The target was gacHH, a Rho GTPase-activating protein from Dictyostelium discoideum, and the sequence used may represent a single domain of it.

Target sequence: SNKESLPFRRDVIEKVINHLRENSLDTEGIFRLSGNMESVRGIVKSFAHGEPNLSFEVHNISNALKHYLRSLDPPLIPYEFFLMLLDARKNEDAETIRNIFWKIPSDNRVVLTLLVDLMVKISENSNVNKMNSKNLSIVFGPTILKPRTPTLDRMALMTETQLQCGIIQTFIEDFHYIF

The site of interest spanned loops and helices and combined charged, polar and hydrophobic side chains. The binder was an antibody Fv made of heavy chain (HC) and light chain (LC) variable domains.

Starting design: VH: EVQLVESGGDLVQPGGSLRLSCAASGFTFSSYWMNWVRQAPGKGLEWVSFISSDDSYIYYADSVKGRFTISRDNAKKSLYLQMTSLRAEDTAVYYCARGDWEYFDLWGQGTLVTVSS VL: EIVMTQSPATLSVSPGERATLSCRASQSVGSNLAWYQQKPGQAPRRLIYGASTRATGIPARFSGSGSGTEFTLTISSLQSEDFAIYYCQQYYDWPPTFGGGTKVEIK

Computed backbone of the complex, before any changes:
């Protein structure tokens, strides 16, 4: 690939997630609504340099986190786990999903745990922020779980996308079992 | 003014094709998830398709999978529905709908698609 | 998919009186329920989301209640502009599905 990827910085992601946990639970459309694109680009750059700038409106921060995670290569859930997780979800096998989660490298597991915990807290306040577990799963499915080689078959892509979302939804709804 | 305006509805024969358009104005189109919802004459509402704000997610009702394709152009603030292999049961007013992916806070006026010999 | 059943199909009510519309889900949807109003020749308009939260600009005479499988829309003092068809819609699981509608008409 000719596109530039961003470095995985656990400490940066932890700071950003903690900031959002303190500042976003009452925010309507958090992670769904756009921010100011120029601000978002600048914030993403600060994440990549290890010096996160969090002095922005919360939609800019949430969009920056989403874009940063999308730009990771490999993604937050490394490529080798993609097919295993999709298969476990297809079989409705939460125990296998849990077992696979615990095989993910420890730095990625810590970040994923913090991210999903944030999603749980947001979904518990969905009457205010309008973001339930299903909505969050759509936002984060392709952001953190993606194939090494994307399919060209439109029907297969639809099926993969549904399973990707289902895995994230399982993480949120069965959080205390899996994590 | 915040609005959605559909166009492209027409009379077509079974097996035919048609492309619907929806023009958005008065809001940041690229920030919102978009949907098509249809209503057969004298009948209730049926969700048809969903597309996320950056088109990374696309879902279809089972009744239209493989025949309809949703797409968007954020630069043109436009939503599209390409329909093929049309059937009589596809006859409906088609609405463009904005909002959270599962409930709809802004609707267009609708465009009528009639599939008849 | 989750089947939404509305009753009655038609409700005849005098202006100024109370209208009560029912919506039942084939399985629990929690509070993930919206209500829409549709007048002849017009697009639907969202009234309620989260089972009980009025959308911005919706008059206080509209109220929603319920959770799980049983939901109610109440119009406390029916106005002439309220004669319309009302739809409930669940957004708990794919696909989003609507009830068959309740037509509220002048008695």
């Amino acid at each position: 690939s000719n596109k530039e990827s961003l470095p995985f910085r656990r400490d940066v992601i932890e700071k950003v997630i903690n900031h959002l946990r303190e500042n976003s639970l009452d925010t309507e459309g958090i992670f769904r609504l756009s921010g100011n694109m120029e601000s978002v680009r600048g914030i993403v750059k600060s994440f990549a340099h290890g010096e996160p700038n969090l002095s922005f409106e919360v939609h800019n921060i949430s969009n920056a986190l989403k874009h940063y995670l999308r730009s990771l290569d490999p993604p937050l859930i490394p490529y080798e786990f993609f097919l295993m997780l999709l298969d476990a979800r297809k079989n409705e096998d939460a125990e296998t999903i849990r077992n696979i989660f615990w095989k993910i490298p420890s730095d990625n597991r810590v970040v994923l745990t913090l991210l999903v915990d944030l999603m749980v807290k947001i979904s518990e306040n969905s009457n205010v922020n309008k973001m339930n577990s299903k909505n969050l799963s759509i936002v984060f499915g392709p952001t953190i779980l993606k194939p090494r080689t994307p399919t060209l078959d439109r029907m297969a892509l639809m099926t993969e996308t549904q399973l990707q979302c289902g895995i994230i939804q399982t993480f949120i709804e069965d959080f205390h079992y899996i994590f | 003014e915040v609005q959605l305006v559909e166009s492209g509805g027409d009379l077509v024969q079974p097996g035919g094709s048609l492309r619907l358009s929806c023009a958005a104005s008065g809001f940041t189109f690229s920030s919102y998830w978009m949907n098509w919802v249809r209503q057969a004459p004298g009948k209730g509402l049926e969700w048809v398709s969903f597309i996320s704000s950056d088109d990374s997610y696309i879902y279809y009702a089972d009744s239209v999978k493989g025949r309809f394709t949703i797409s968007r152009d954020n630069a043109k603030k436009s939503l599209y529905l390409q329909m093929t292999s049309l059937r009589a049961e596809d006859t409906a007013v088609y609405y463009c709908a904005r909002g959270d992916w599962e409930y709809f806070d802004l609707w267009g006026q609708g465009t009528l698609v009639t599939v008849s010999s | 998919e989750i089947v939404m059943t509305q009753s009655p199909a038609t409700l005849s009510v005098s202006p100024g009186e109370r209208a009560t519309l029912s919506c039942r889900a084939s399985q629990s949807v929690g509070s993930n329920l919206a209500w829409y109003q549709q007048k002849p020749g017009q697009a639907p308009r969202r009234l309620i989301y989260g089972a009980s939260t009025r959308a911005t600009g919706i008059p206080a005479r509209f109220s929603g209640s319920g959770s799980g499988t049983e939901f109610t829309l109440t119009i406390s003092s029916l106005q002439s502009e309220d004669f319309a068809i009302y739809y409930c819609q669940q957004y708990y699981d794919w696909p989003p599905t609507f009830g068959g509608g309740t037509k509220v008409e002048i008695k």

Numbering runs sequentially along each chain. Antibody residues are marked HC or LC, and unmarked residues belong to the target. Each variant was built from and compared with the parent, the best design up to that point. All structures and binding effects here were computed, and only experiments could confirm them.

## Variant 1: CDR-H2

Three HC mutations came together: D to S at position 55, Y to T at position 57 and Y to W at position 59. The starting antibody could not be placed reliably on the target, so the old residues had no assignable contacts.

The variant scored as poorly as the parent and was dropped. Its placement remained uncertain too.

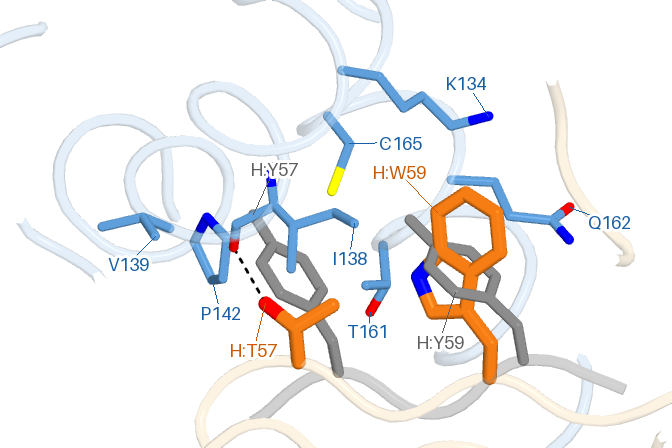
HC Y to T at position 57 and Y to W at position 59 are shown with target K134, I138, P142 and Q162, with old side chains in gray, new ones in orange and target residues in blue. The close-ups each come from a single predicted structure, whose polar contacts are dashed; a bond that most other predictions lack is treated as absent in the text.

## Variant 2: CDR-H2 and CDR-H3

The HC mutations were Y to G at position 57, W to Y at position 101 and Y to D at position 103. None of the original aromatic residues had a known partner.

Predicted binding stayed poor, and no dependable interface emerged. The starting design remained the parent.

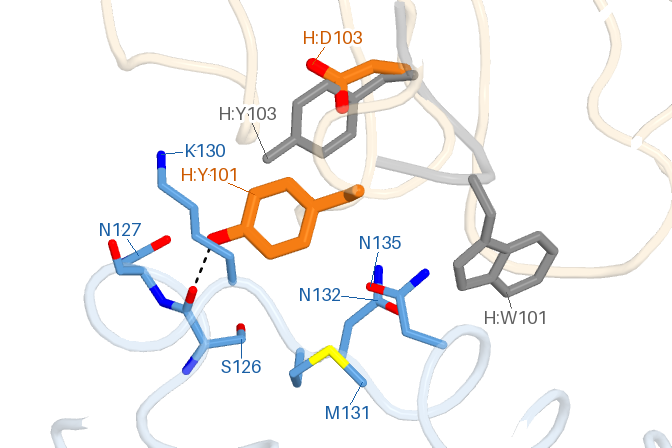
HC W to Y at position 101 and Y to D at position 103 appear with target K130, M131, N132 and N135, with the old binder laid onto the new pose.

## Variant 3: Earlier mutations recombined

This variant combined HC D to S at position 55, Y to T at position 57 and W to Y at position 101, all at residues whose contacts were undefined.

It scored about as poorly as the parent, but was nevertheless carried forward as the new parent. With its orientation still unresolved, there was no structural evidence that any of these mutations helped.

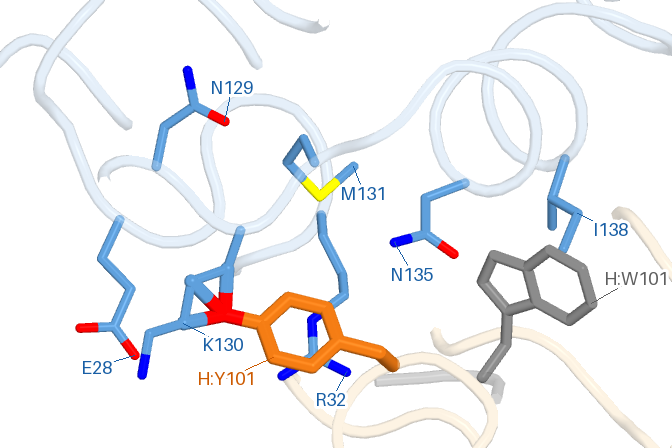
HC W to Y at position 101 is drawn with target E28, R32, K130 and N135.

## Variant 4: CDR-H1, CDR-H2 and CDR-L3

HC W to A at position 33 and I to A at position 58 were joined by LC D to Q at position 93. What the old side chains touched was unknown.

Predicted binding was unchanged, and the mutations were discarded. Because neither design docked convincingly, this did not show that the large side chains were dispensable.

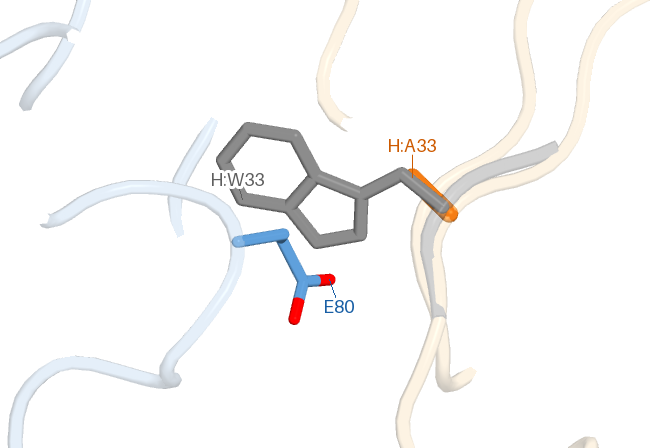
HC W to A at position 33 is shown with target E80, with the old binder superimposed on the new pose.

## Variant 5: CDR-H3 and CDR-L3

HC Y to W at position 101 restored the original residue, alongside LC Y to D at position 92 and D to Y at position 93. The parent offered no trustworthy contacts for these positions.

The variant scored no better than the parent and was set aside. It too lacked a settled position on the target.

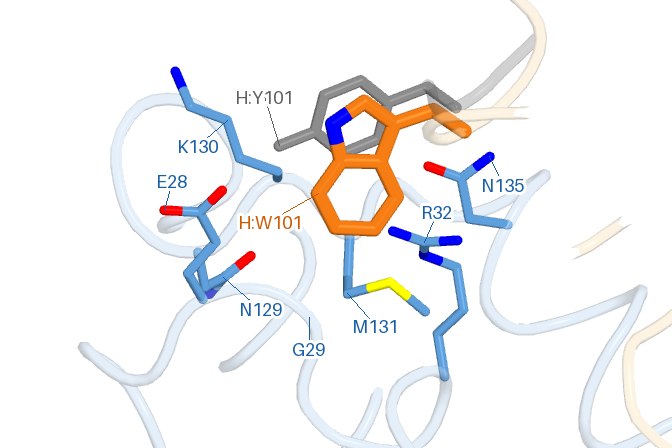
HC Y to W at position 101 appears with target E28, G29, R32 and K130.

## Variant 6: Polar groups in CDR-H2

The HC received F to Y at position 50, S to D at position 53 and T to Q at position 57, where the old contacts were again uncertain.

Predicted affinity remained just as low. The added polar groups produced no credible binding mode, and the parent was retained.

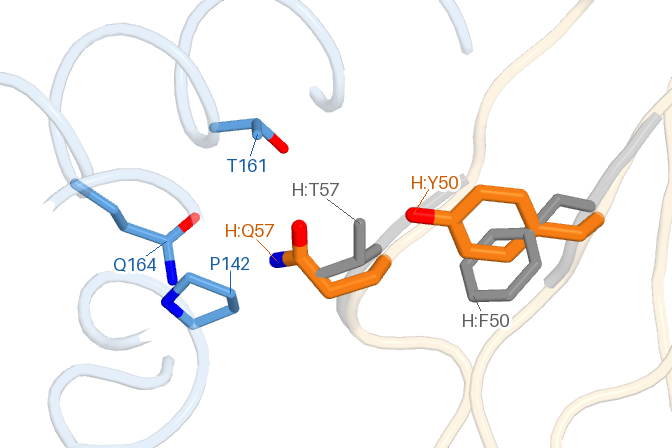
HC T to Q at position 57 and F to Y at position 50 are drawn with target P142, T161 and Q164, with the old binder overlaid on the new pose.

## Variant 7: Both CDR3 loops

HC Y to W at position 101 was tried again, now with LC Y to E at position 92 and P to L at position 96. No partners could be assigned to the replaced residues.

The variant scored level with its weak parent and was not kept. The complex was still too uncertain to interpret.

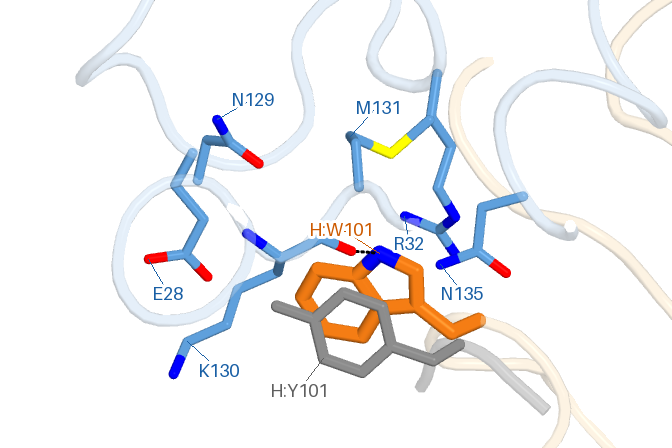
HC Y to W at position 101 is shown with target E28, R32, K130 and M131.

## Variant 8: CDR-H2, CDR-H3 and CDR-L1

The HC mutations were S to D at position 53, T to V at position 57, G to D at position 99 and Y to W at position 101. They came with LC N to D at position 32. None of the old residues had defined contacts.

Predicted affinity rose, and this variant became the parent.

The antibody now had a credible placement. HC V57 rested against I138, P142, T161 and C165, a largely nonpolar patch that plausibly suited a methyl group in place of threonine's hydroxyl. HC D99 formed a salt bridge and a backbone hydrogen bond with R32, while HC W101 lay against E28, G29, R32, L33 and K130. LC D32 hydrogen-bonded to N132, and HC D53 had no consistent partner.

No single mutation could take the credit. HC W101 had been present in several poorly scoring designs, so any benefit from its broad ring probably depended on the other changes.

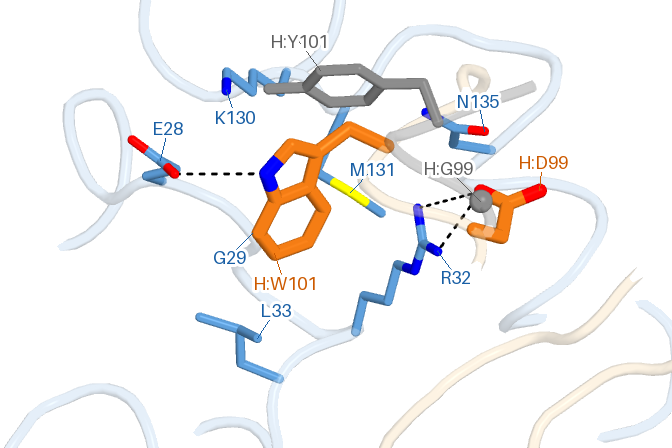
HC Y to W at position 101 and G to D at position 99 appear with target E28, G29, R32, L33 and K130.

## Variant 9: Residues near target K134

HC E to T at position 102 accompanied LC D to E at position 93 and W to E at position 94. In the parent, HC E102 grazed R32, K130, N132 and N135, LC D93 brushed K134, and LC W94 packed against K134 and I138.

Predicted binding was sharply reduced, and the variant was rejected.

The antibody no longer docked reliably. Extra acid near a lysine can look attractive, but lysine also has a hydrocarbon stem that packs well against rings. Losing the LC W94 ring, the HC E102 charge or both may have caused the decline.

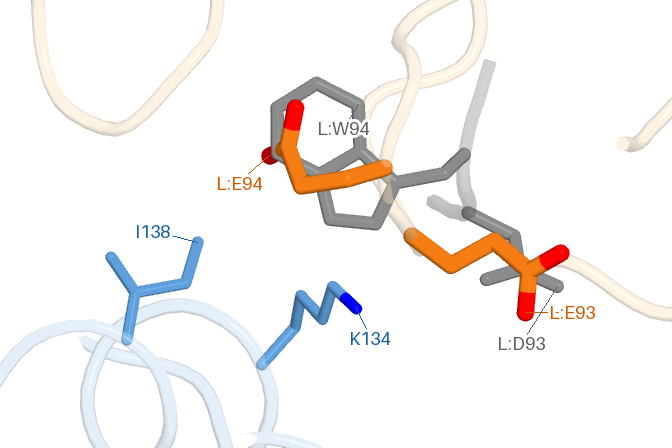
LC W to E at position 94 and D to E at position 93 are drawn with target K134 and I138.

## Variant 10: CDR-H1, CDR-H3 and CDR-L1

The mutations were HC S to T at position 31, HC D to E at position 100 and LC G to R at position 30. HC S31 had hydrogen-bonded to S34, HC D100 had only skimmed R32, and LC G30 had made no lasting contact.

This variant was predicted to bind far better and replaced the parent.

HC E100 made a backbone hydrogen bond to R32, whereas HC T31 kept only a faint contact with S34 and LC R30 found no steady partner. Elsewhere, HC W101 gained packing against M131, and HC E102 packed against K134 and hydrogen-bonded to the N135 backbone. A better-seated CDR-H3 was a plausible cause, although the contacts did not fully explain so large a gain.

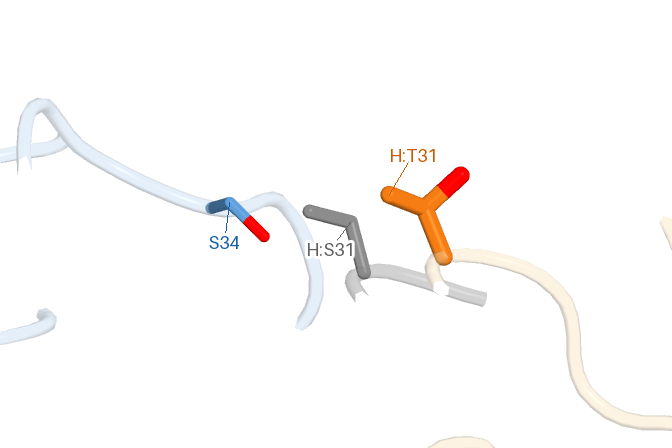
HC S to T at position 31 is shown with target S34.

## Variant 11: A charge reversal and a larger ring

HC E to K at position 100 was paired with LC Y to W at position 91. HC E100 had made the backbone hydrogen bond to R32, and LC Y91 had lightly touched N132 and K134.

The modelled interface improved, and both mutations were carried forward.

LC W91 packed against K134, while HC K100 made only marginal contact with R32. The HC W101 contact with M131 and the HC E102 bond to the N135 backbone disappeared. Better coverage of K134 by the larger ring may have outweighed these losses, but the mutations were not tested separately.

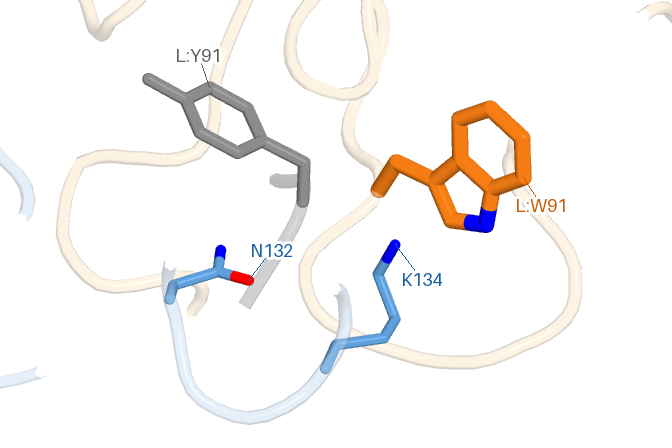
LC Y to W at position 91 appears with target N132 and K134.

## Variant 12: CDR-L1 and CDR-L2

The LC received R to K at position 30, S to Y at position 31 and G to D at position 50. None of the old residues had engaged the target consistently.

Predicted affinity fell, so the parent stood.

LC D50 did form a salt bridge with K130, while LC K30 and LC Y31 found no stable partners. The contacts did not account for the decline. An exposed salt bridge often gains little over contact with water, and replacing glycine or adding bulk may have disturbed the loops.

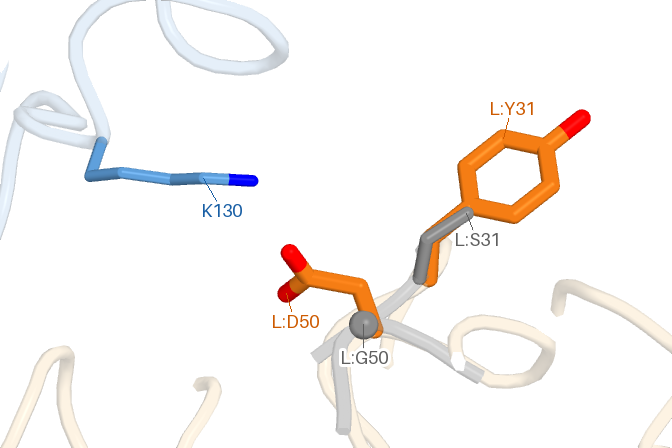
LC G to D at position 50 and S to Y at position 31 are drawn with target K130.

## Variant 13: The HC framework

The only mutation was HC G to D at position 66, where the glycine had just reached M155.

Predicted binding was essentially unchanged, and the mutation was not adopted.

HC D66 grazed R154 and M155. HC Y59 gained packing against T161 and a hydrogen bond to the Q162 backbone, and HC Y60 settled against R154. However, HC V57 lost its packing with C165, and HC E102 lost a hydrogen bond to N135. These shifts may have cancelled out.

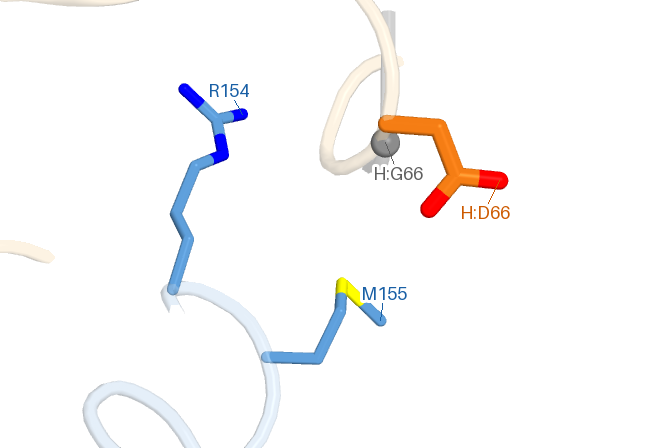
HC G to D at position 66 is shown with target R154 and M155.

## Variant 14: An aromatic exchange in CDR-L3

LC W to F at position 94 replaced a ring that, in this parent, touched K134 and I138 only lightly.

The variant scored about the same as the parent, which was kept.

LC F94 packed against both residues. HC I58 gained contact with M158, HC W101 a backbone hydrogen bond to K134, and LC R30 a salt bridge with E173, while HC E102 lost its bond to N135. The smaller ring appeared to be an adequate substitute, but the extra contacts brought no clear predicted advantage.

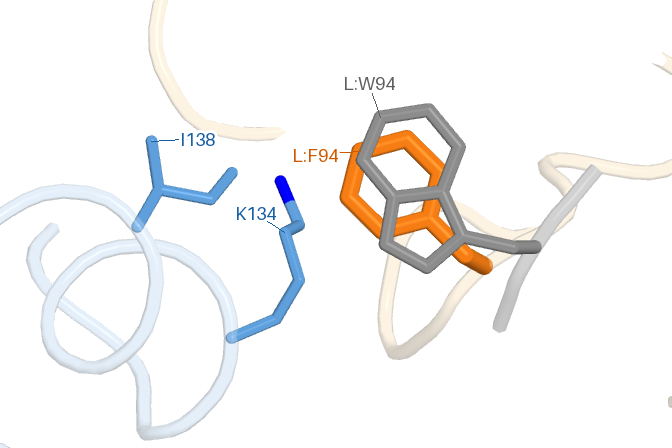
LC W to F at position 94 appears with target K134 and I138.

## Variant 15: CDR-H1 and CDR-H3

The HC mutations were T to N at position 31 and E to D at position 102. In the parent, HC T31 rested against S34, and HC E102 hydrogen-bonded to N132 and N135 and formed a salt bridge with K134.

Predicted binding was improved, making this the new parent.

HC N31 hydrogen-bonded to S34. HC D102 kept the N132 bond and the K134 salt bridge but gave up the N135 bond. The amide may have suited the serine hydroxyl, and the shorter acid may have held its partners with less loss of flexibility. Either or both could have contributed.

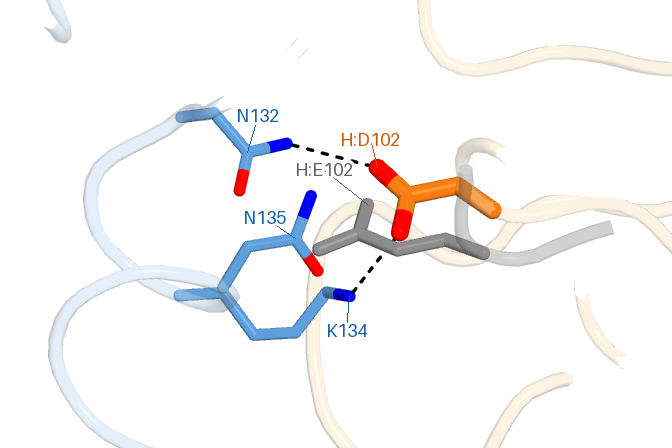
HC E to D at position 102 is drawn with target N132, K134 and N135.

## Variant 16: An added methyl in CDR-H2

HC S to T at position 52 enlarged a residue that had made glancing contact with I138.

Predicted affinity held roughly steady, and the serine was retained.

HC T52 still only brushed I138. HC W33 gained packing against V139, but HC S56 lost its packing with P142 and HC D99 its salt bridge with R32. The methyl group seemed to redistribute contacts without a net benefit.

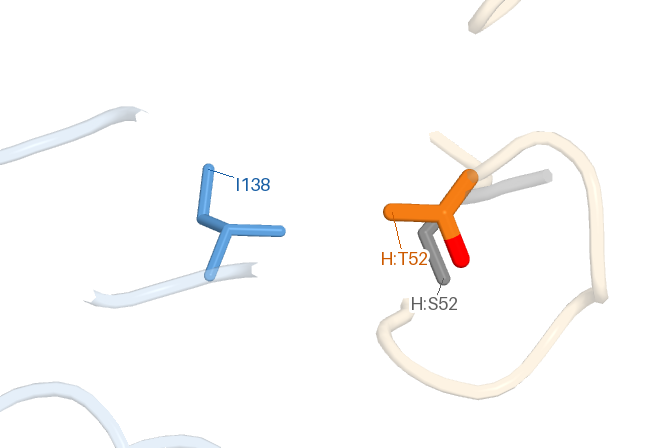
HC S to T at position 52 is shown with target I138.

## The best design and what the predictions favored

Variant 15 was the best design overall. It had a confidently modelled interface and was predicted to bind far better than the starting antibody.

Final design: VH: EVQLVESGGDLVQPGGSLRLSCAASGFTFSNYWMNWVRQAPGKGLEWVSFISDDSSVIYYADSVKGRFTISRDNAKKSLYLQMTSLRAEDTAVYYCARDKWDYFDLWGQGTLVTVSS VL: EIVMTQSPATLSVSPGERATLSCRASQSVRSDLAWYQQKPGQAPRRLIYGASTRATGIPARFSGSGSGTEFTLTISSLQSEDFAIYYCQQWYDWPPTFGGGTKVEIK

It differed from the start at HC N31, HC D53, HC S55, HC V57, HC D99, HC K100 and HC D102, and at LC R30, LC D32 and LC W91.

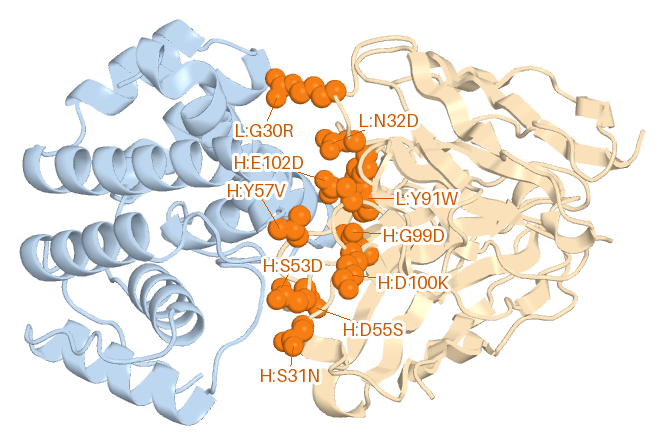
The whole final complex is shown with the target in pale blue, the binder in pale orange and the side chains that differ from the start as orange spheres.

In CDR-H3, the predictions favored a large aromatic residue with short acids nearby. HC W101 covered the loop surface around R32, L33 and K130 and hydrogen-bonded to E28, while HC D99 paired with R32 and HC D102 with K134 and N132. Other polar contacts linked HC N31 to S34 and HC D54 to R70.

On the helices, the favored design placed a compact hydrophobic residue, HC V57, against I138 and P142. Aromatic HC W33 and HC F50 also covered I138, and LC W91 and LC W94 lay against K134, with phenylalanine scoring similarly at LC position 94. HC I58 and HC Y59 engaged Q162, and framework residues HC Y60, HC K65 and HC T69 extended the interface over R154, M155 and M158. Most of these roles were inferred from contacts rather than isolated by single mutations.

The predictions argued against removing the LC position 94 ring and the HC position 102 acid together, and against the combined mutations at LC positions 30, 31 and 50. They favored pairing the target's basic residues with both acids and aromatic packing, and a new salt bridge alone did not guarantee better predicted binding.